The target is bacteriophage lambda head decoration protein D, from Rhodospirillales.

Target sequence: MSQLPRVFEESFVPDKLIAGNTQIVTSNETLLSGQNLKRGAVVGKITASGKVTLSASAASDGSQTPYGVLLDDYDATAGDLANCGVLVQAEVNERALILGAGHTLASVKAAFRALGIFVKPSNPA

Starting binder, a nanobody numbered sequentially along its chain: QVQLVESGGGLVQPGGSLRLSCAASGFTSDIDGMAWFRQAPGKEREGVSWLNTDNGKTTYVDSVKDRFTISRHNANNTVYLQMNMLKPEDTAIYYCAASYAYYNGNRPELYDYWGQGTQVTVSS

Backbone model:
């Protein structure tokens, strides 16, 4: 009862991860089993296995260091999931990032700067 | 701010049952994972059961499968752990945990929010 008139244009803008015109570099990665992660999740790489997982600052297996950003929603709850798209070089919208425990936007910006991932504020499209 | 408060622990004989509750306050809809962890004396904290609050899927560590049930009452953000056929090796402090993203492995570092814990003691 409350949707007259219906105006969708100004209420919500779909998440827009890519924020600029810089060349985008992606990598196919294996997402470690047990995770159901959404586009924009900040992942780290486990040194021993080379698999990616949500980056949490308290981890000690290498994944505590942000590596890249997931390009899509991926459900690895039934086992490792191969061929997950990860941004490893890009300009990304800071509002689209999903941070793991203990990370802040500042800590992720700093880590990504050295990798060629530039975290920018942008207006919703 | 999200707070998690566990209750329902206690002393029970082997074969008995307990139901743990985890009451959330300040909980937001952007929490996708809720879990129960436990820490036995002299051991590291370990995952017990996981609930994906986005799709309702539940997962259990093998040692509690078919004995424990994790559930959530959709209306009040309370997560339960029904524990049946309790054994002395289930003795531990049980913690409720929540995270922004879902993970069903033994990775406590992935959880942003933790309760204070509730003691479960299974002894004759």
């Amino acid at each position: 009862m409350s949707q007259l008139p219906r105006v969708f244009e100004e209420s919500f803008v779909p998440d827009k991860l890519i924020a600029g015109n810089t060349q985008i570099v992606t990598s196919n990665e294996t997402l470690l089993s047990g995770q159901n992660l959404k586009r924009g999740a900040v992942v780290g790489k486990i040194t021993a296995s080379g698999k990616v997982t949500l980056s949490a600052s308290a981890a000690s297996d290498g994944s505590q260091t942000p590596y890249g950003v997931l390009l899509d929603d991926y459900d690895a709850t039934a086992g490792d999931l191969a061929n997950c798209g990860v941004l490893v070089q890009a300009e990304v919208n800071e509002r689209a990032l999903i941070l793991g425990a203990g990370h802040t936007l500042a800590s992720v910006k700093a880590a990504f700067r050295a990798l060629g991932i530039f975290v920018k504020p942008s207006n919703p499209a | 701010q999200v707070q998690l408060v566990e209750s329902g622990g206690g002393l029970v004989q082997p074969g008995g049952s307990l139901r743990l509750s985890c009451a959330a306050s300040g909980f937001t809809s952007d929490i996708d994972g809720m879990a129960w962890f436990r820490q036995a004396p002299g051991k590291e904290r370990e995952g017990v059961s996981w609930l994906n609050t986005d799709n309702g899927k539940t997962t259990y560590v093998d040692s509690v499968k078919d004995r424990f049930t994790i559930s959530r009452h959709n209306a009040n953000n309370t997560v339960y752990l029904q524990m049946n056929m309790l054994k002395p090796e289930d003795t531990a402090i049980y913690y409720c945990a929540a995270s922004y993203a879902y993970y069903n492995g033994n990775r406590p570092e992935l959880y942003d929010y933790w309760g204070q814990g509730t003691q479960v003691t299974v002894s004759s």

All structures and binding effects here are predicted by computation, not measured in a laboratory.

## Variant 1: Lys57Glu and Tyr102Asn

The binder's Lys57, in CDR2, only grazes target Thr77. Its Tyr102, in CDR3, rests against target Asn36 and Thr77 and shares a backbone-to-backbone hydrogen bond with Asn36. If Lys57Glu and Tyr102Asn are introduced, binding is predicted to weaken greatly.

No reliable bound arrangement emerges. Losing the ring's packing is a plausible cause, but the substitutions cannot be judged separately. The starting design remains the current lead.

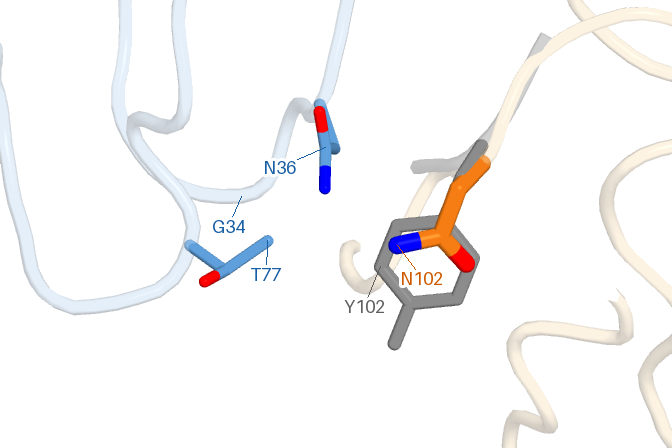
Tyr102Asn is overlaid on the earlier pose, with the old side chain gray, the new one orange, and target Gly34, Asn36 and Thr77 blue. Throughout, dashed lines are the polar contacts of just the one model drawn; the text follows the consensus of the predictions, so the two can differ.

## Variant 2: Asp112Gln

Binder Asp112, in CDR3, lies against target Ala101. The variant carrying Asp112Gln far outperforms the current lead in predicted binding.

Glutamine keeps that contact and adds a hydrogen bond to the backbone of target Leu99. Its longer, neutral side chain probably helps, since an amide can donate hydrogen bonds and a charged carboxylate cannot. Asp112Gln is carried forward.

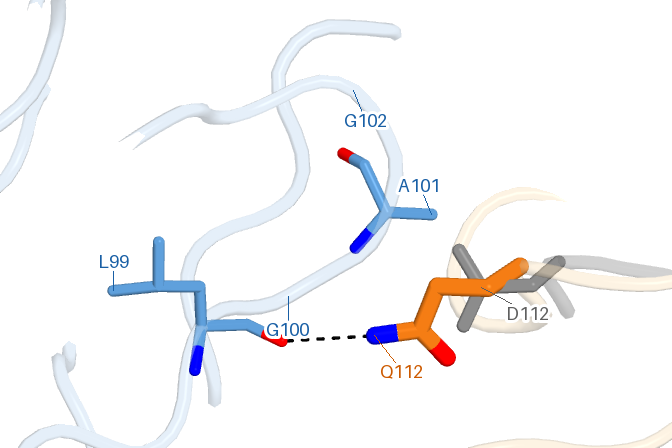
Asp112Gln is shown with target Leu99, Gly100, Ala101 and Gly102.

## Variant 3: Tyr102Val and Gln112Leu

Binder Tyr102 contacts target Asn36 and Thr77, while binder Gln112 engages target Leu99 and Ala101. After Tyr102Val and Gln112Leu, the modelled interface is far less stable.

The binder cannot be placed with confidence. Valine lacks the broad ring and leucine lacks the hydrogen-bonding amide, so either loss could be responsible.

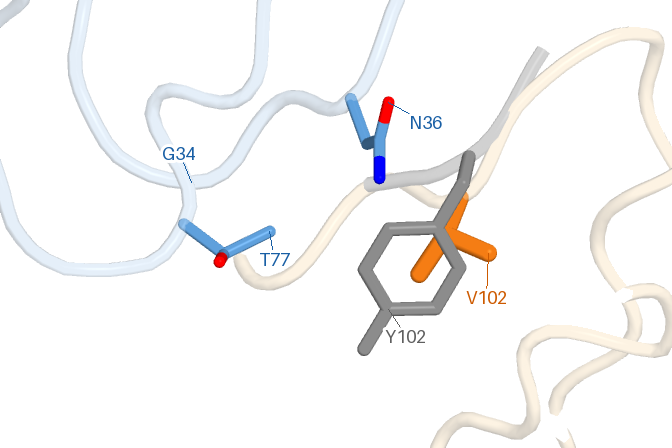
Tyr102Val is overlaid on the earlier pose beside target Gly34, Asn36 and Thr77.

## Variant 4: Tyr102Arg

Tyr102Arg replaces the binder's ring beside target Asn36 and Thr77 with a flexible, positively charged chain. Predicted affinity declines sharply from the current lead.

There is no dependable pose to inspect, but this substitution isolates position 102. Arginine can make the same backbone hydrogen bond, so the site probably relies on tyrosine's flat packing surface.

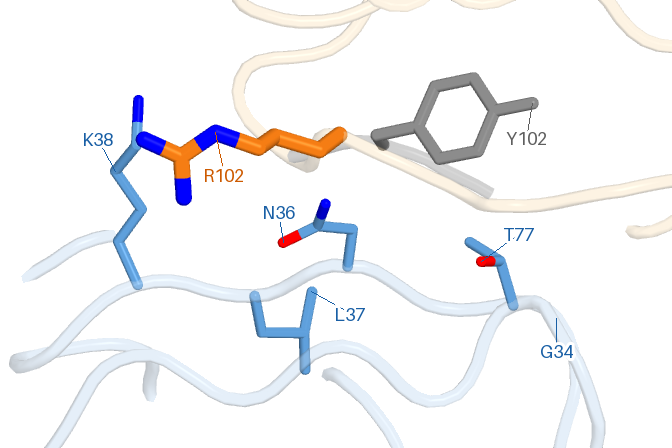
Tyr102Arg is overlaid on the earlier pose near target Asn36, Lys38 and Thr77.

## Variant 5: Tyr103Phe

The binder is changed by Tyr103Phe, removing the hydroxyl from a CDR3 ring that leans on target Gln35. What follows is an enhancement of predicted binding.

Phenylalanine keeps that contact and also reaches target Leu37 and Leu54, while binder Asn104 gains a hydrogen bond to the backbone of target Thr77. Without a polar tip to satisfy, the ring likely settles more easily against the leucines. Tyr103Phe joins the current lead.

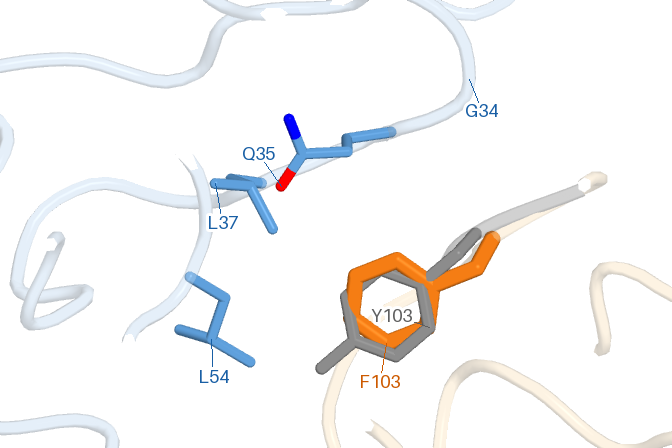
Tyr103Phe is shown with target Gly34, Gln35, Leu37 and Leu54.

## Variant 6: Arg107Gly

Arg107Gly removes a CDR3 side chain that both hydrogen-bonds to target Thr53 and presses against it. The predicted outcome is a binder far looser than the current lead.

Where this variant sits is uncertain. Glycine has no side chain to replace those contacts, and it may also make the loop more flexible.

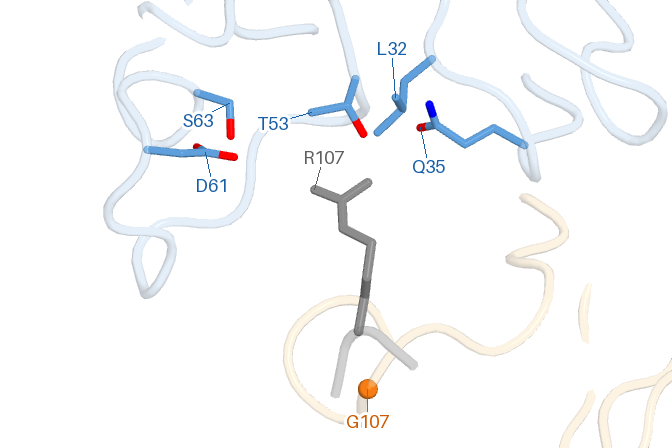
Arg107Gly is shown with target Thr53, Asp61 and Ser63.

## Variant 7: Tyr100Trp

Binder Tyr100, in CDR3, just brushes target Ile98 and Leu99. If Tyr100Trp is introduced, binding is expected to stay about the same.

Tryptophan touches the same pair just as lightly, and binder Gln112 loses its hydrogen bond to target Leu99. The larger ring seems tolerated without adding useful packing, and the current lead keeps tyrosine.

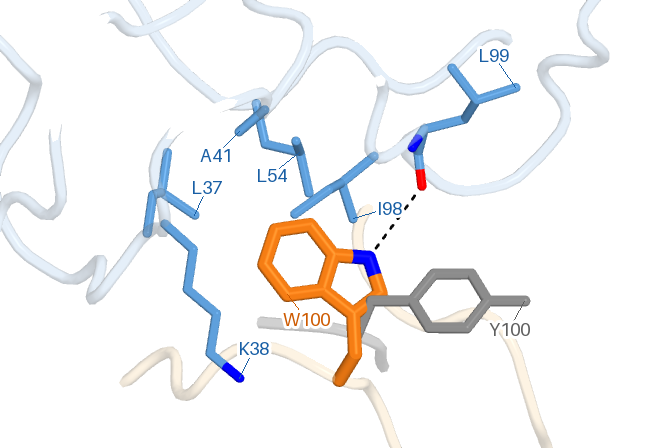
Tyr100Trp is shown with target Leu37, Leu54, Ile98 and Leu99.

## Variant 8: Arg107Leu

Arg107Leu puts a nonpolar side chain where the binder hydrogen-bonds to and lies against target Thr53. This variant falls far short of the current lead in predicted binding.

Leucine loses both interactions and only skims target Ser33. Together with the glycine result, this suggests that the position needs arginine's reach and polar end.

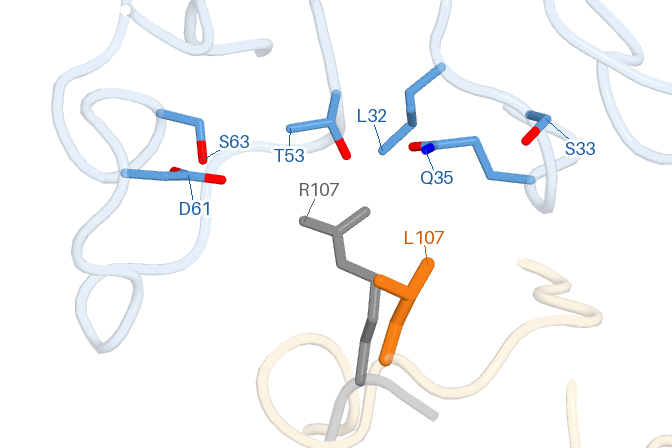
Arg107Leu is shown with target Ser33, Thr53 and Ser63.

## Variant 9: Glu109Ile

Binder Glu109, in CDR3, makes only glancing contact with target Ala56, Ala58, Ala59 and Ala101. The interface after Glu109Ile is predicted to be much less stable.

No trustworthy pose is found, and the faint original contacts do not explain so large an effect. A residue that hardly meets the target is not necessarily free to change.

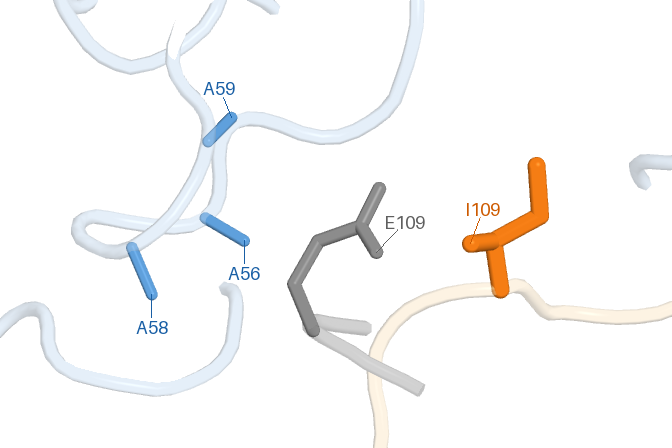
Glu109Ile is overlaid on the earlier pose beside target Ala56, Ala58 and Ala59.

## Variant 10: Asp32Asn

Binder Asp32, in CDR1, forms a salt bridge with target Lys38. With Asp32Asn, computed affinity shows no real departure from the current lead.

Neutral asparagine scarcely reaches the lysine. The salt bridge apparently contributes little, as often happens when water competes for charged groups. The substitution is not kept.

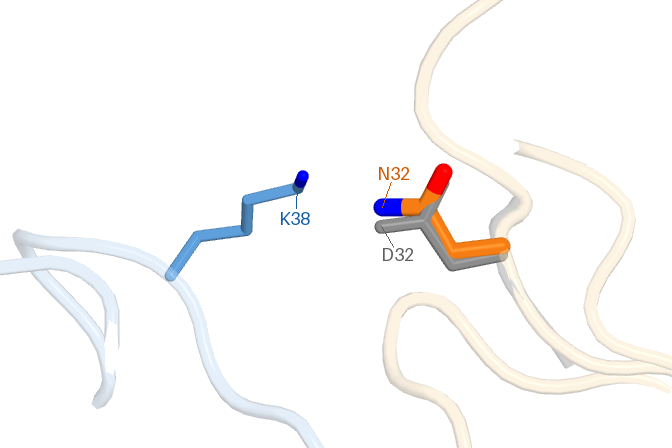
Asp32Asn is shown with target Lys38.

## Variant 11: Asp32Trp and Gly56Asp

The binder is changed by Asp32Trp, at the salt bridge to target Lys38, and by Gly56Asp, at a CDR2 position with no lasting target contact. Predicted binding improves.

Tryptophan lies against target Asn36 and Lys38, while binder Asp56 still has no steady partner on the target. Broad packing by the ring is a plausible reason, though neither substitution is tested alone. Both enter the current lead.

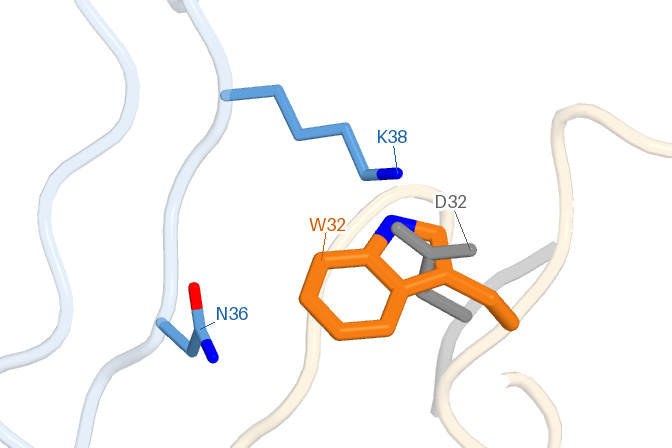
Asp32Trp is shown with target Asn36 and Lys38.

## Variant 12: Tyr100Arg

In the current lead, binder Tyr100 rests against target Ile98. The prediction for Tyr100Arg is a looser binder.

Arginine hydrogen-bonds to the backbone of target Leu99 but gives up the Ile98 packing, and binder Gln112 loses its packing against target Gly100. The new bond seemingly fails to repay those losses.

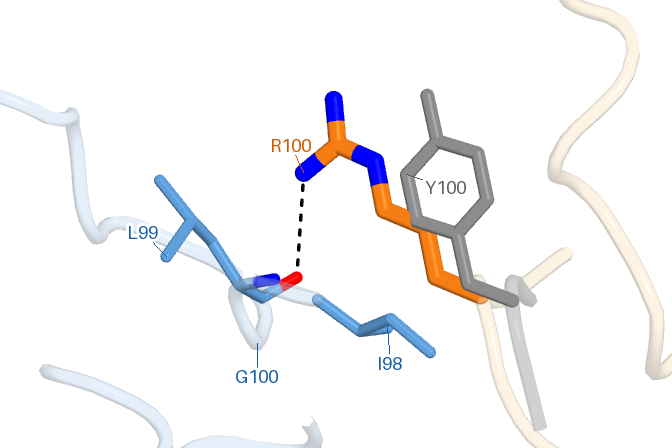
Tyr100Arg is shown with target Ile98, Leu99 and Gly100.

## Variant 13: Tyr100Leu

Tyr100Leu swaps the binder's ring on target Ile98 for a smaller, branched side chain. If it is introduced, binding is expected to weaken.

Leucine only grazes target Ile98 and Leu99. Since tryptophan is tolerated while arginine and leucine fare worse, this position probably prefers an aromatic surface.

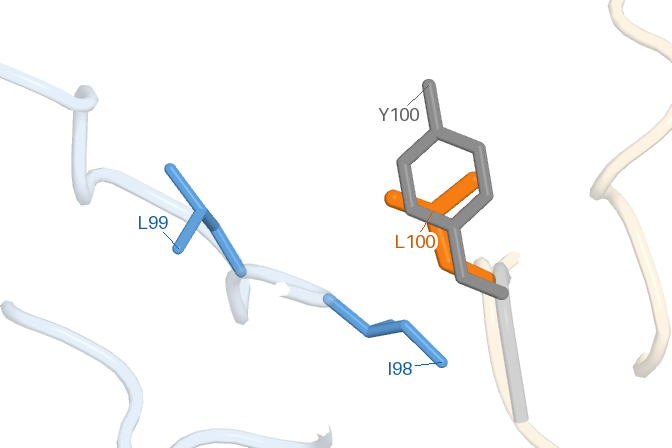
Tyr100Leu is shown with target Ile98 and Leu99.

## Variant 14: Phe103Val and Glu109Val

Binder Phe103 nestles against target Gln35, Leu37 and Leu54, while binder Glu109 brushes target Ala56, Ala58 and Ala101. After Phe103Val and Glu109Val, the modelled interface is far less stable.

The complex has no well-defined arrangement. Valine may be too short to replace the ring, but Glu109Ile shows that position 109 is also sensitive, so the cause remains open.

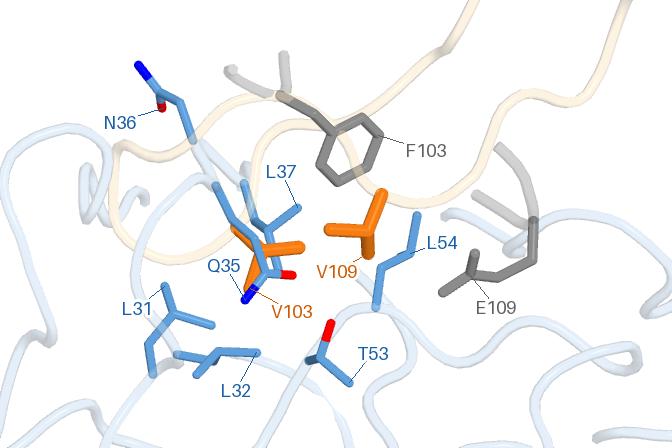
The Phe103Val and Glu109Val variant is overlaid on the earlier pose near target Gln35, Leu37 and Leu54.

## Variant 15: Tyr111Arg

Binder Tyr111, in CDR3, has only marginal contact with target Ala101. With Tyr111Arg, predicted affinity drops steeply from the current lead.

No convincing pose remains, and the old contact does not account for the drop. The tyrosine may help support the shape of its own loop.

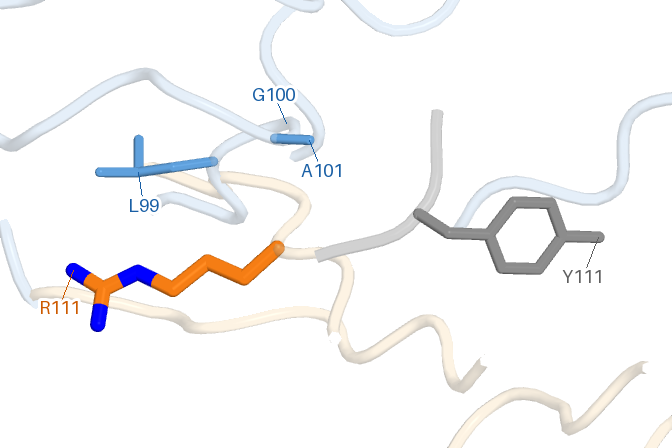
Tyr111Arg is overlaid on the earlier pose beside target Leu99, Gly100 and Ala101.

## Variant 16: Trp32Leu and Glu109Lys

The binder is changed by Trp32Leu, which shrinks the side chain against target Asn36 and Lys38, and by Glu109Lys, which reverses a charge near target Ala56, Ala58 and Ala101. A large impairment of predicted binding follows.

Leucine keeps both of tryptophan's partners, and lysine settles against target Ala58. Elsewhere, binder Phe103 and Leu110 lose their packing with target Leu37 and Leu54, respectively. The charge reversal may disturb CDR3, though a cost from Trp32Leu cannot be excluded.

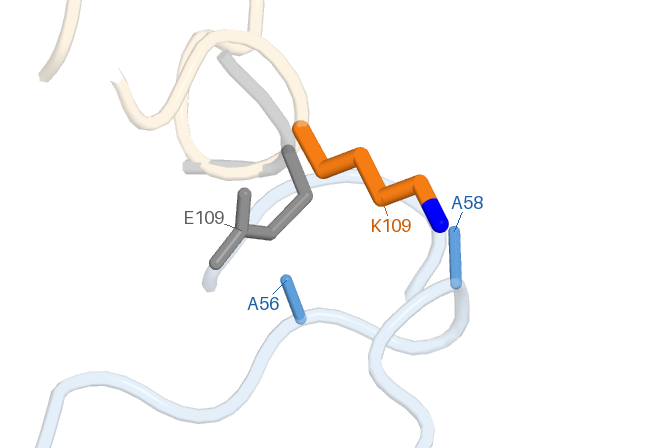
Glu109Lys is shown with target Ala56 and Ala58.

## Variant 17: Asn104Arg

Binder Asn104, in CDR3, sits against target Gly34, shares a backbone-to-backbone hydrogen bond with it, and also hydrogen-bonds to the backbone of target Thr77. Asn104Arg is predicted to give a binder far looser than the current lead.

Arginine preserves all these contacts. However, binder Asp54 loses its salt bridge to target Lys38, and binder Arg107 and Leu110 lose their packing with target Thr53 and Leu54, respectively. The added bulk or charge may unsettle the wider interface.

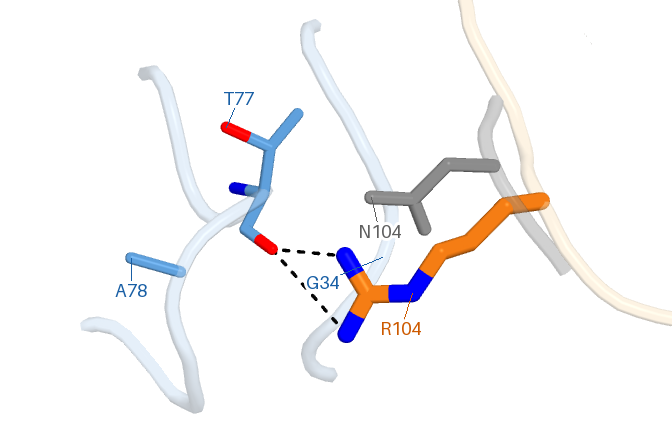
Asn104Arg is shown with target Gly34, Thr77 and Ala78.

## The resulting design

The best design is variant 11, carrying Asp32Trp, Gly56Asp, Tyr103Phe and Asp112Gln. It is predicted to bind far better than the starting nanobody, with a confidently modelled interface.

Final sequence: QVQLVESGGGLVQPGGSLRLSCAASGFTSDIWGMAWFRQAPGKEREGVSWLNTDNDKTTYVDSVKDRFTISRHNANNTVYLQMNMLKPEDTAIYYCAASYAYFNGNRPELYQYWGQGTQVTVSS

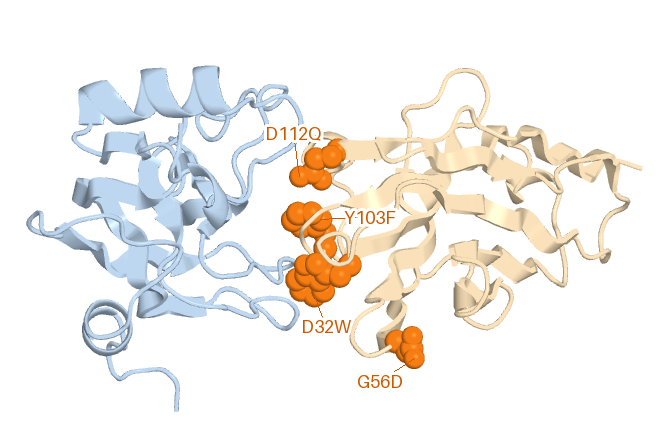
The final complex shows the target in pale blue, the binder in pale orange, and side chains that differ from the start as orange spheres.

The predictions favor an interface carried mainly by the binder's CDR3. They call for an aromatic ring at position 100 against target Ile98, tyrosine at 102 against target Asn36 and Thr77, and phenylalanine at 103 against target Leu37 and Leu54. The favored polar residues are a compact Asn104 beside target Gly34, a long Arg107 reaching target Thr53, and Gln112 bonding to the backbone of target Leu99. Around these, binder Leu110 meets target Leu54, while binder Trp32 and Asp54 engage target Lys38, although the gain with Trp32 is seen only alongside Gly56Asp.

In the binder, the predictions argue against removing the rings at 100 and 102, shortening Arg107, or putting arginine at 104. They also favor keeping Glu109 and Tyr111, however lightly these touch the target.